Side-chain edits in a minibinder against ribonuclease H

The target is ribonuclease H from Actinomycetes: MSNPIGNPKPGYDLVIATDGSCSGNPGPGGWAWVEQISGQTQAGGSPSTTNNIMELTAMISALEFAGPEPDLLLRSDSSYVIKAMTEWAPGWRRRGWKKADGKPVLNLELIQRMLELYESRTGRTDVEWVRGHSGDAANEMADSLAVEQTAKFAQN

The starting minibinder, which is the first template: QSKKLLREIVKSIAKQLEKRVKDPKTENVIKAFVKLLNKYDGKINEDQAEYLSNLFDYLLDKIKVNSLESIKLLLEKYKKEIEEFI

Predicted structure:
């Protein structure tokens, strides 16, 4: 069985690349993830969404798939999702989930769900940025699946 | 709206960094960072504006609690990341 998504980085039980796609803002969009060890994928979409919502949804689905215990590497080309998980959350908590201008953090329910899943993990969990559209096979496969969903949800 | 907010946040960051930083080398880093952000005023979409707004909130928090060397390194990192993101 060939693995067209490249070799996963060693040392993890699961290696998951996530991606989102959206035609417009708002507009139809899709999300996907690819697990590089097994080749398993999942994808979905919405007729009216944003790219950041699709990126968050992909990551939430990947975290739900992984569960709390396996050693996990998450790979994404979304600096928004990665920084929300790894840098911004403590400040948001201290400010009661408000931005500096006093408005609520955008996409708050999805962000809180993602952080709940991420922060409750008991296994080793690492997050890696991947440059989009630059030859990373798993990222390109996740992108292709997300784009297929965007096209599907743009119909009818 | 998000573009006007970006301009006000950039001014606030520059002010707080200048109050905190008296070293000419660090002042030049701050000025370069502010100039980079102003370069994109009115040229970014709403997802990019949301990203930058969250980034600025994070930077404001770090300015308050970190050493000058840590702030300088963080500014250089984010200058590079913003150039690649946009």

All structures and outcomes here come from computation, and none is measured in an experiment.

1. With leucine in place of Glu50 and tyrosine in place of Asp61, the binder underperforms badly in silico. In the template, both residues sit on helix 3: Glu50 forms a salt bridge with target Lys99 and touches Leu106, while Asp61 pairs with target Arg94 and Arg95. Losing these charge pairs is a likely cause, but the mutant cannot be placed reliably, and neither edit can be blamed alone.

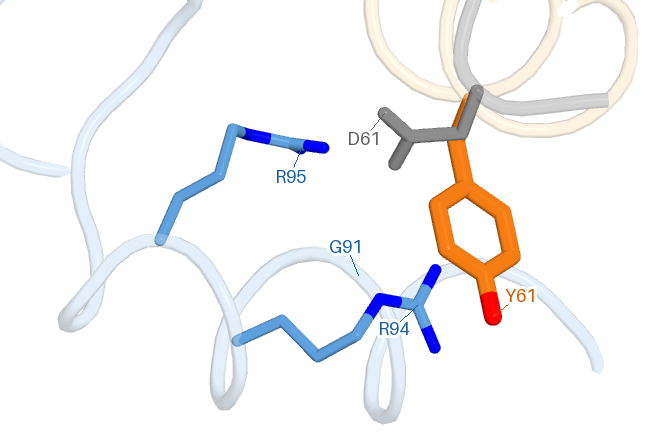
Tyrosine in place of Asp61, overlaid on the template's pose, with the old side chain gray, the new one orange, and target Gly91, Arg94 and Arg95 blue. Throughout, dashed lines are the polar contacts of just the one model drawn; the description keeps to bonds found in a majority of the models.

2. Phenylalanine in place of Asp47, early in helix 3, is predicted to impair binding. The aspartate hydrogen-bonds to target Asn25 and rests against Asn52. The mutant's pose is uncertain, but a bulky nonpolar ring probably suits these amides poorly.

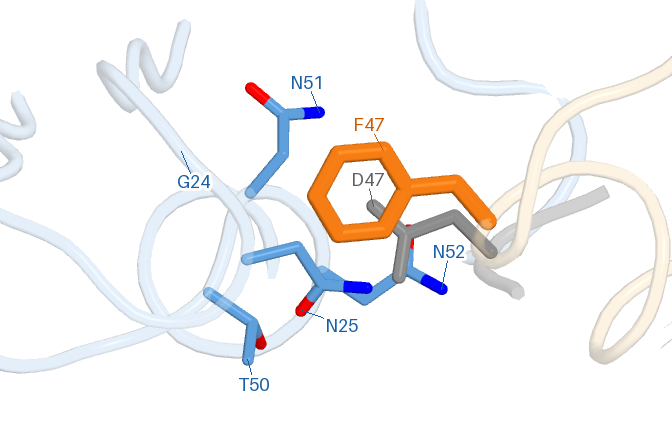
Phenylalanine in place of Asp47, near target Asn25, Asn51 and Asn52.

3. Arginine in place of Glu81, on helix 4, sends computed binding sharply down. Glu81 forms a salt bridge with target Lys83, so reversing its charge plausibly turns attraction into repulsion. No dependable model of the complex emerges to confirm this.

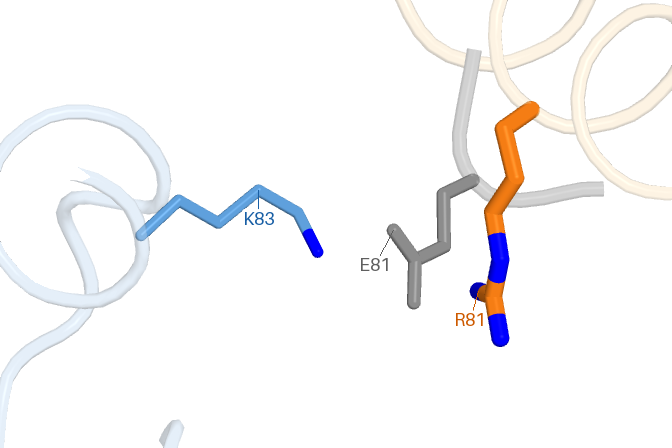
Arginine in place of Glu81, with target Lys83.

4. A mutant with serine in place of Asp57 and arginine in place of Asp61 is expected to be a much weaker binder. Asp57, on helix 3, lies against target Lys99 and Ala100 and hydrogen-bonds to the latter's backbone. Serine may be too short for this, while the new arginine would face target Arg94 and Arg95. Either edit could be responsible, and the pose is unresolved.

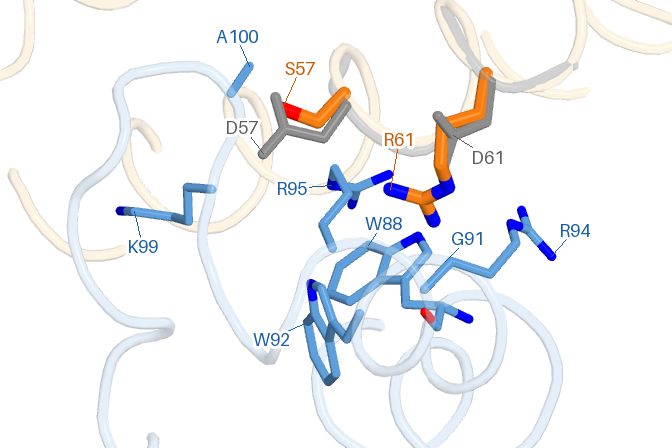
Serine in place of Asp57 and arginine in place of Asp61, overlaid on the template's pose near target Arg94, Arg95, Lys99 and Ala100.

5. With arginine in place of Asn54, predicted binding is greatly reduced. This asparagine, midway along helix 3, nestles against target Trp88 and Trp92. A long, charged side chain may not fit there, although the mutant's own contacts cannot be trusted.

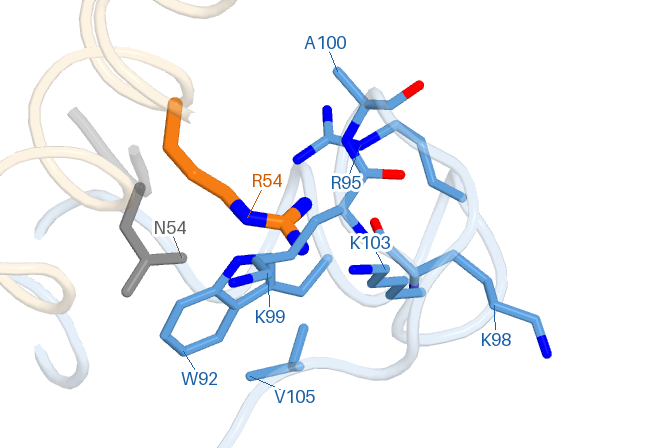
Arginine in place of Asn54, overlaid on the template's pose near target Trp92, Arg95 and Lys99.

6. Combining phenylalanine in place of Asp47 with serine in place of Asn54 is predicted to impair binding severely. The original residues meet the target's asparagines and tryptophans, respectively, and the mutant finds no clear docking position. The drop exceeds that of phenylalanine alone, suggesting that serine adds a cost, perhaps through looser packing.

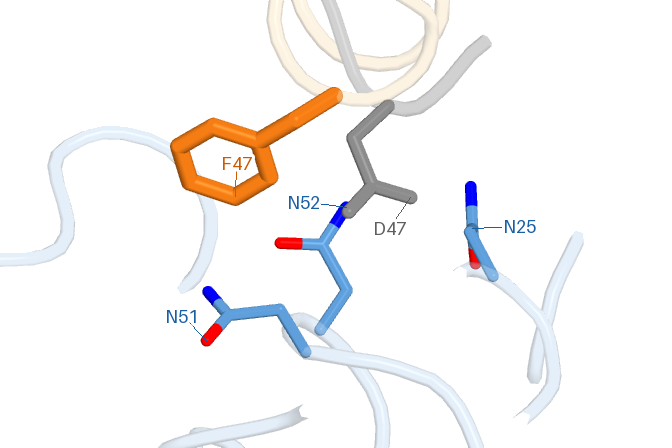
Phenylalanine in place of Asp47 in the double mutant, with target Asn25, Asn51 and Asn52.

7. Alanine in place of Glu50 underperforms in silico, and the starting design remains the template. The new pose is doubtful, but a lone methyl group probably cannot reach target Lys99 and Leu106 as glutamate does. This edit removes both charge and size, so it cannot show which matters.

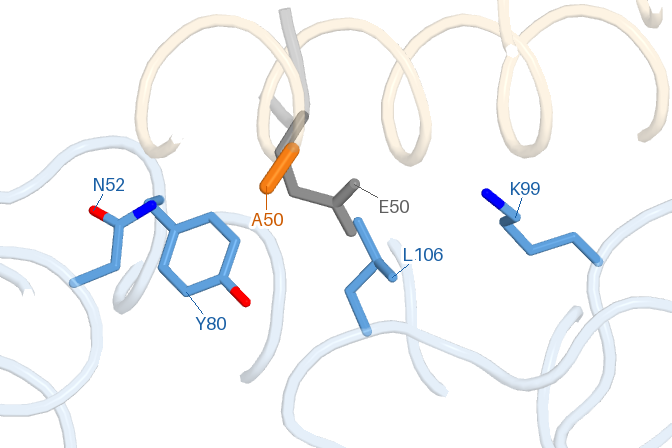
Alanine in place of Glu50, near target Tyr80, Lys99 and Leu106.

8. With tyrosine in place of Leu5 on helix 1 and alanine in place of Val34 on helix 2, computed binding goes up. Neither original residue touches the target consistently, nor does Ala34, but Tyr5 reaches Asp101 in a target loop. That added contact may help, though the edits are not tested separately. Both enter the template.

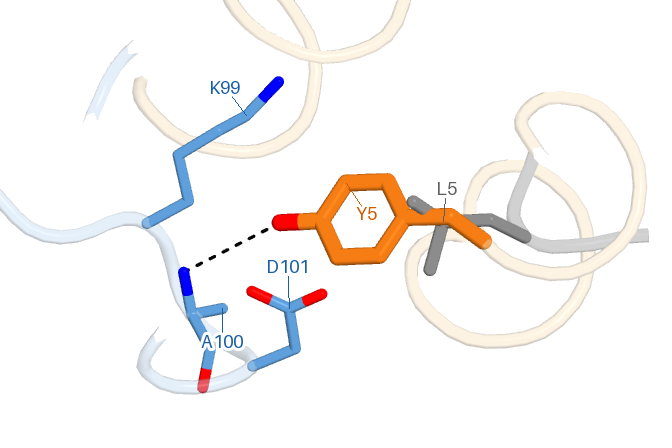
Tyrosine in place of Leu5, beside target Lys99, Ala100 and Asp101.

9. Tyrosine in place of Asp47 is expected to give a far weaker binder. In this template, the aspartate hydrogen-bonds to the backbone of target Asn51 and Asn52. As with phenylalanine, the complex is poorly defined, which suggests that a hydroxyl cannot make an aromatic ring stand in for a compact carboxylate.

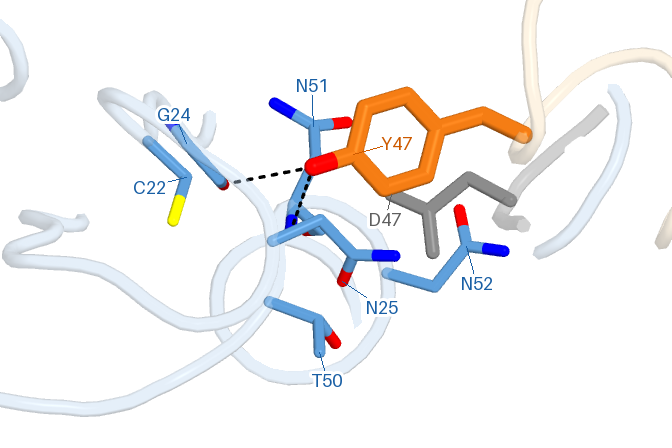
Tyrosine in place of Asp47, near target Asn25, Asn51 and Asn52.

10. Aspartate in place of Glu27 leaves predicted binding essentially unchanged. This helix 2 position keeps its charge and has no lasting target contact with either side chain. Elsewhere, binder Asp47 gains hydrogen bonding to target Asn52, and binder Lys77 no longer sits near target Lys83, without evident benefit. The edit is not kept.

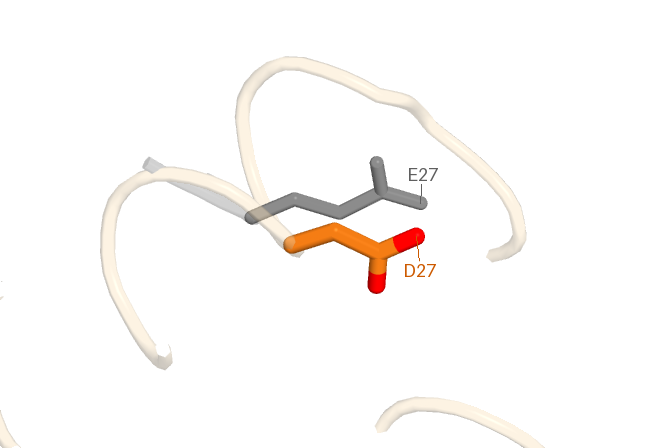
Aspartate in place of Glu27, with no target residue close enough to draw.

11. The mutant with tyrosine in place of Glu50 outperforms the template in silico. Tyrosine gives up the salt bridge to target Lys99, but lies against Lys99 and Leu106 and hydrogen-bonds to the Leu106 backbone. Binder Asp57 now pairs with Lys99, and binder Asn54 gains a hydrogen bond to target Trp92, while Asp47 loses contacts with target Asn52. The charge at position 50 thus seems dispensable when a larger side chain supplies packing and a neighbour takes over the lysine. Tyr50 is carried forward.

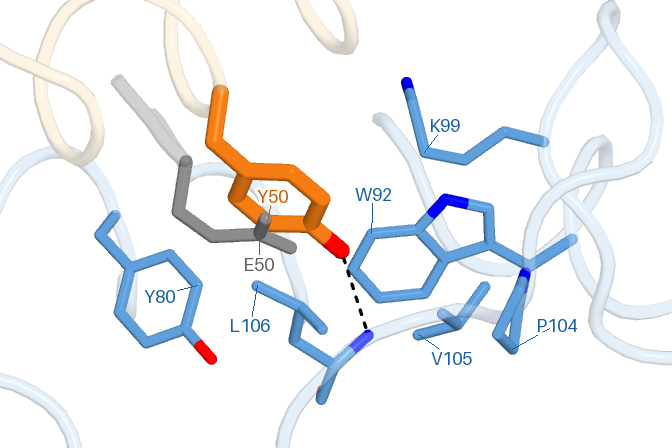
Tyrosine in place of Glu50, among target Tyr80, Trp92, Lys99 and Leu106.

12. Tyrosine in place of Asp57 makes computed binding fall steeply. Asp57 now provides both the salt bridge to target Lys99 and the hydrogen bond to the Ala100 backbone. A large neutral ring is unlikely to do both jobs, though where this mutant would sit is unclear.

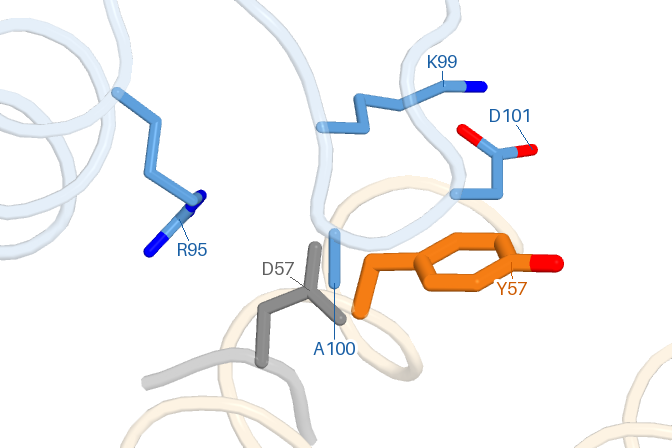
Tyrosine in place of Asp57, near target Arg95, Lys99 and Ala100.

13. With serine in place of Glu81, predicted binding is reduced. The salt bridge to target Lys83 disappears, and serine makes no steady contact of its own. Together with the arginine mutant, this suggests that the negative charge is useful here.

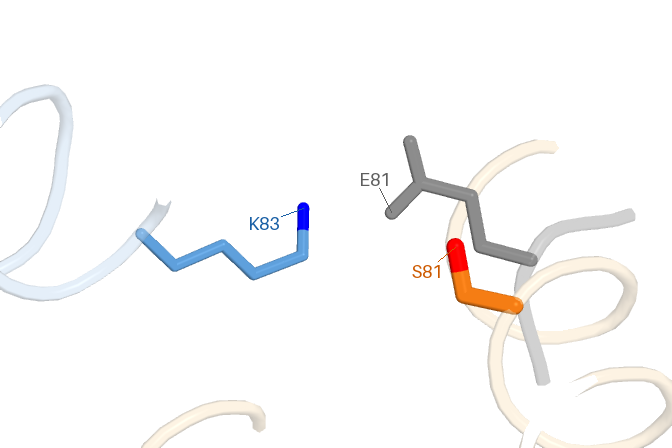
Serine in place of Glu81, with target Lys83.

14. Aspartate in place of Tyr51, on helix 3, underperforms by a wide margin in silico. The tyrosine spans target Ser79, Tyr80, Lys83 and Trp88, whereas aspartate keeps only Tyr80 and adds a hydrogen bond to target Asn52. Binder Phe85 now touches Ser79, but Asn54 loses its hydrogen bond to target Trp92. The new contacts apparently cannot replace the ring's broad packing.

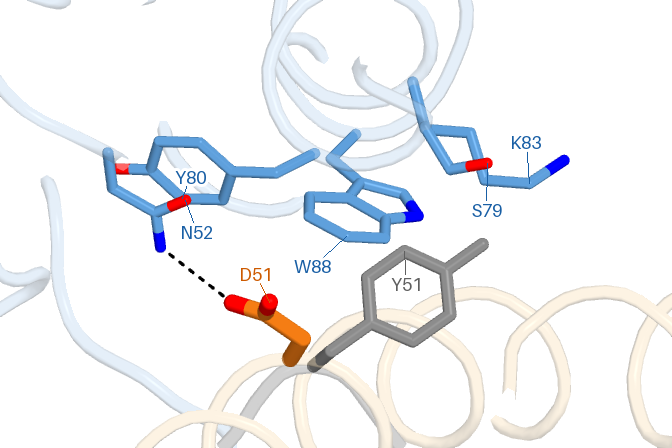
Aspartate in place of Tyr51, with target Asn52, Ser79, Tyr80, Lys83 and Trp88.

15. Glutamate in place of Leu59, on helix 3, is predicted to improve binding. Neither side chain holds a target contact, so any effect appears indirect. Binder Ser12 gains a hydrogen bond to target Asp101, Gln16 meets target Ala100, and Tyr50 reaches target Tyr80, while binder Lys77 is no longer near the like charge of target Lys83. Binder Tyr5 loses its Asp101 contact, and Asn54 loses a hydrogen bond to target Lys99. The helices may settle differently, but the contacts do not explain why. Glu59 joins the template.

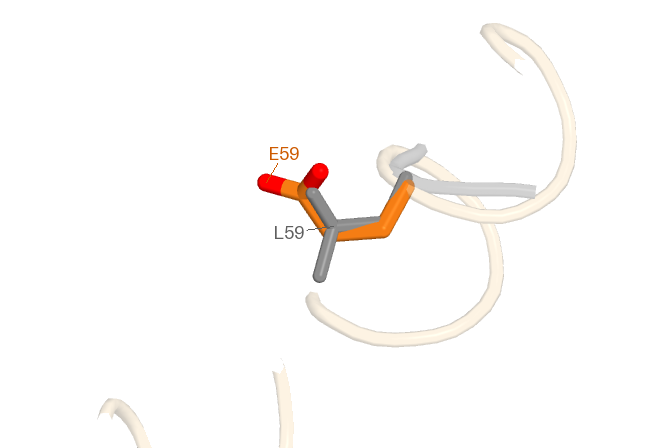
Glutamate in place of Leu59, with no target residue near enough to show.

16. With tyrosine in place of Asn54, the mutant is expected to be a much weaker binder. The ring retains packing with target Trp88, Trp92 and Lys99 but loses the Trp92 hydrogen bond. It also takes over contacts with target Tyr80 and the Leu106 backbone from binder Tyr50, while Asp47 regains contact with target Asn52. The two tyrosines seem to compete for one site.

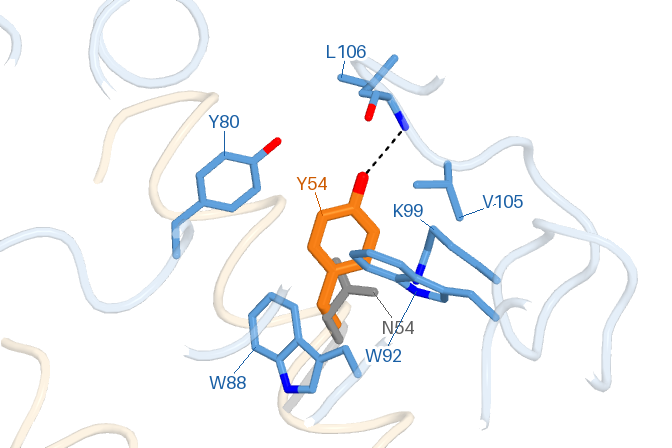
Tyrosine in place of Asn54, among target Tyr80, Trp88, Trp92 and Leu106.

17. Arginine in place of Tyr58, on helix 3, strongly reduces predicted binding. The tyrosine leans on target Glu87 and Trp88. Arginine could in principle pair with the glutamate, yet no convincing complex results, so aromatic packing probably matters more.

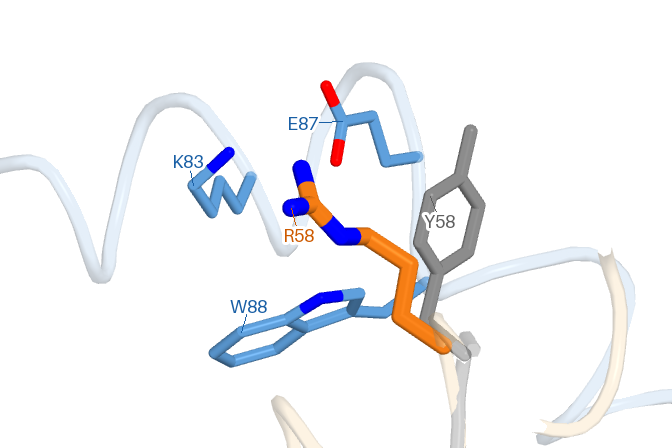
Arginine in place of Tyr58, overlaid on the template's pose near target Lys83, Glu87 and Trp88.

The best design is mutant 15, which carries Tyr5, Ala34, Tyr50 and Glu59. Its interface is confidently modelled, and it is predicted to bind far better than the start.

Its sequence: QSKKYLREIVKSIAKQLEKRVKDPKTENVIKAFAKLLNKYDGKINEDQAYYLSNLFDYELDKIKVNSLESIKLLLEKYKKEIEEFI

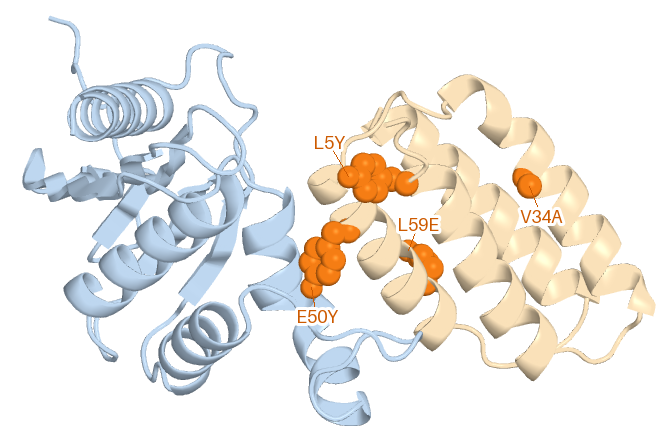
The final complex, with the target pale blue, the binder pale orange and side chains that differ from the start as orange spheres.

For this target, the predictions favor an interface carried by binder helix 3. Tyrosines at 50, 51 and 58 cover the target surface around Tyr80, Trp88 and Leu106, and a compact asparagine at 54 hydrogen-bonds to target Trp92. Aspartates suit position 47 by target Asn25, 57 by Lys99 and Ala100, and probably 61 by Arg94 and Arg95, though 61 is never edited alone. Glutamate is preferred at 81, even though its salt bridge is not among the final model's contacts, and at 59, away from the target. The predictions argue against aromatic rings at 47 or 57, bulky residues at 54, removing the acid at 81, and trading the rings at 51 or 58 for charged side chains.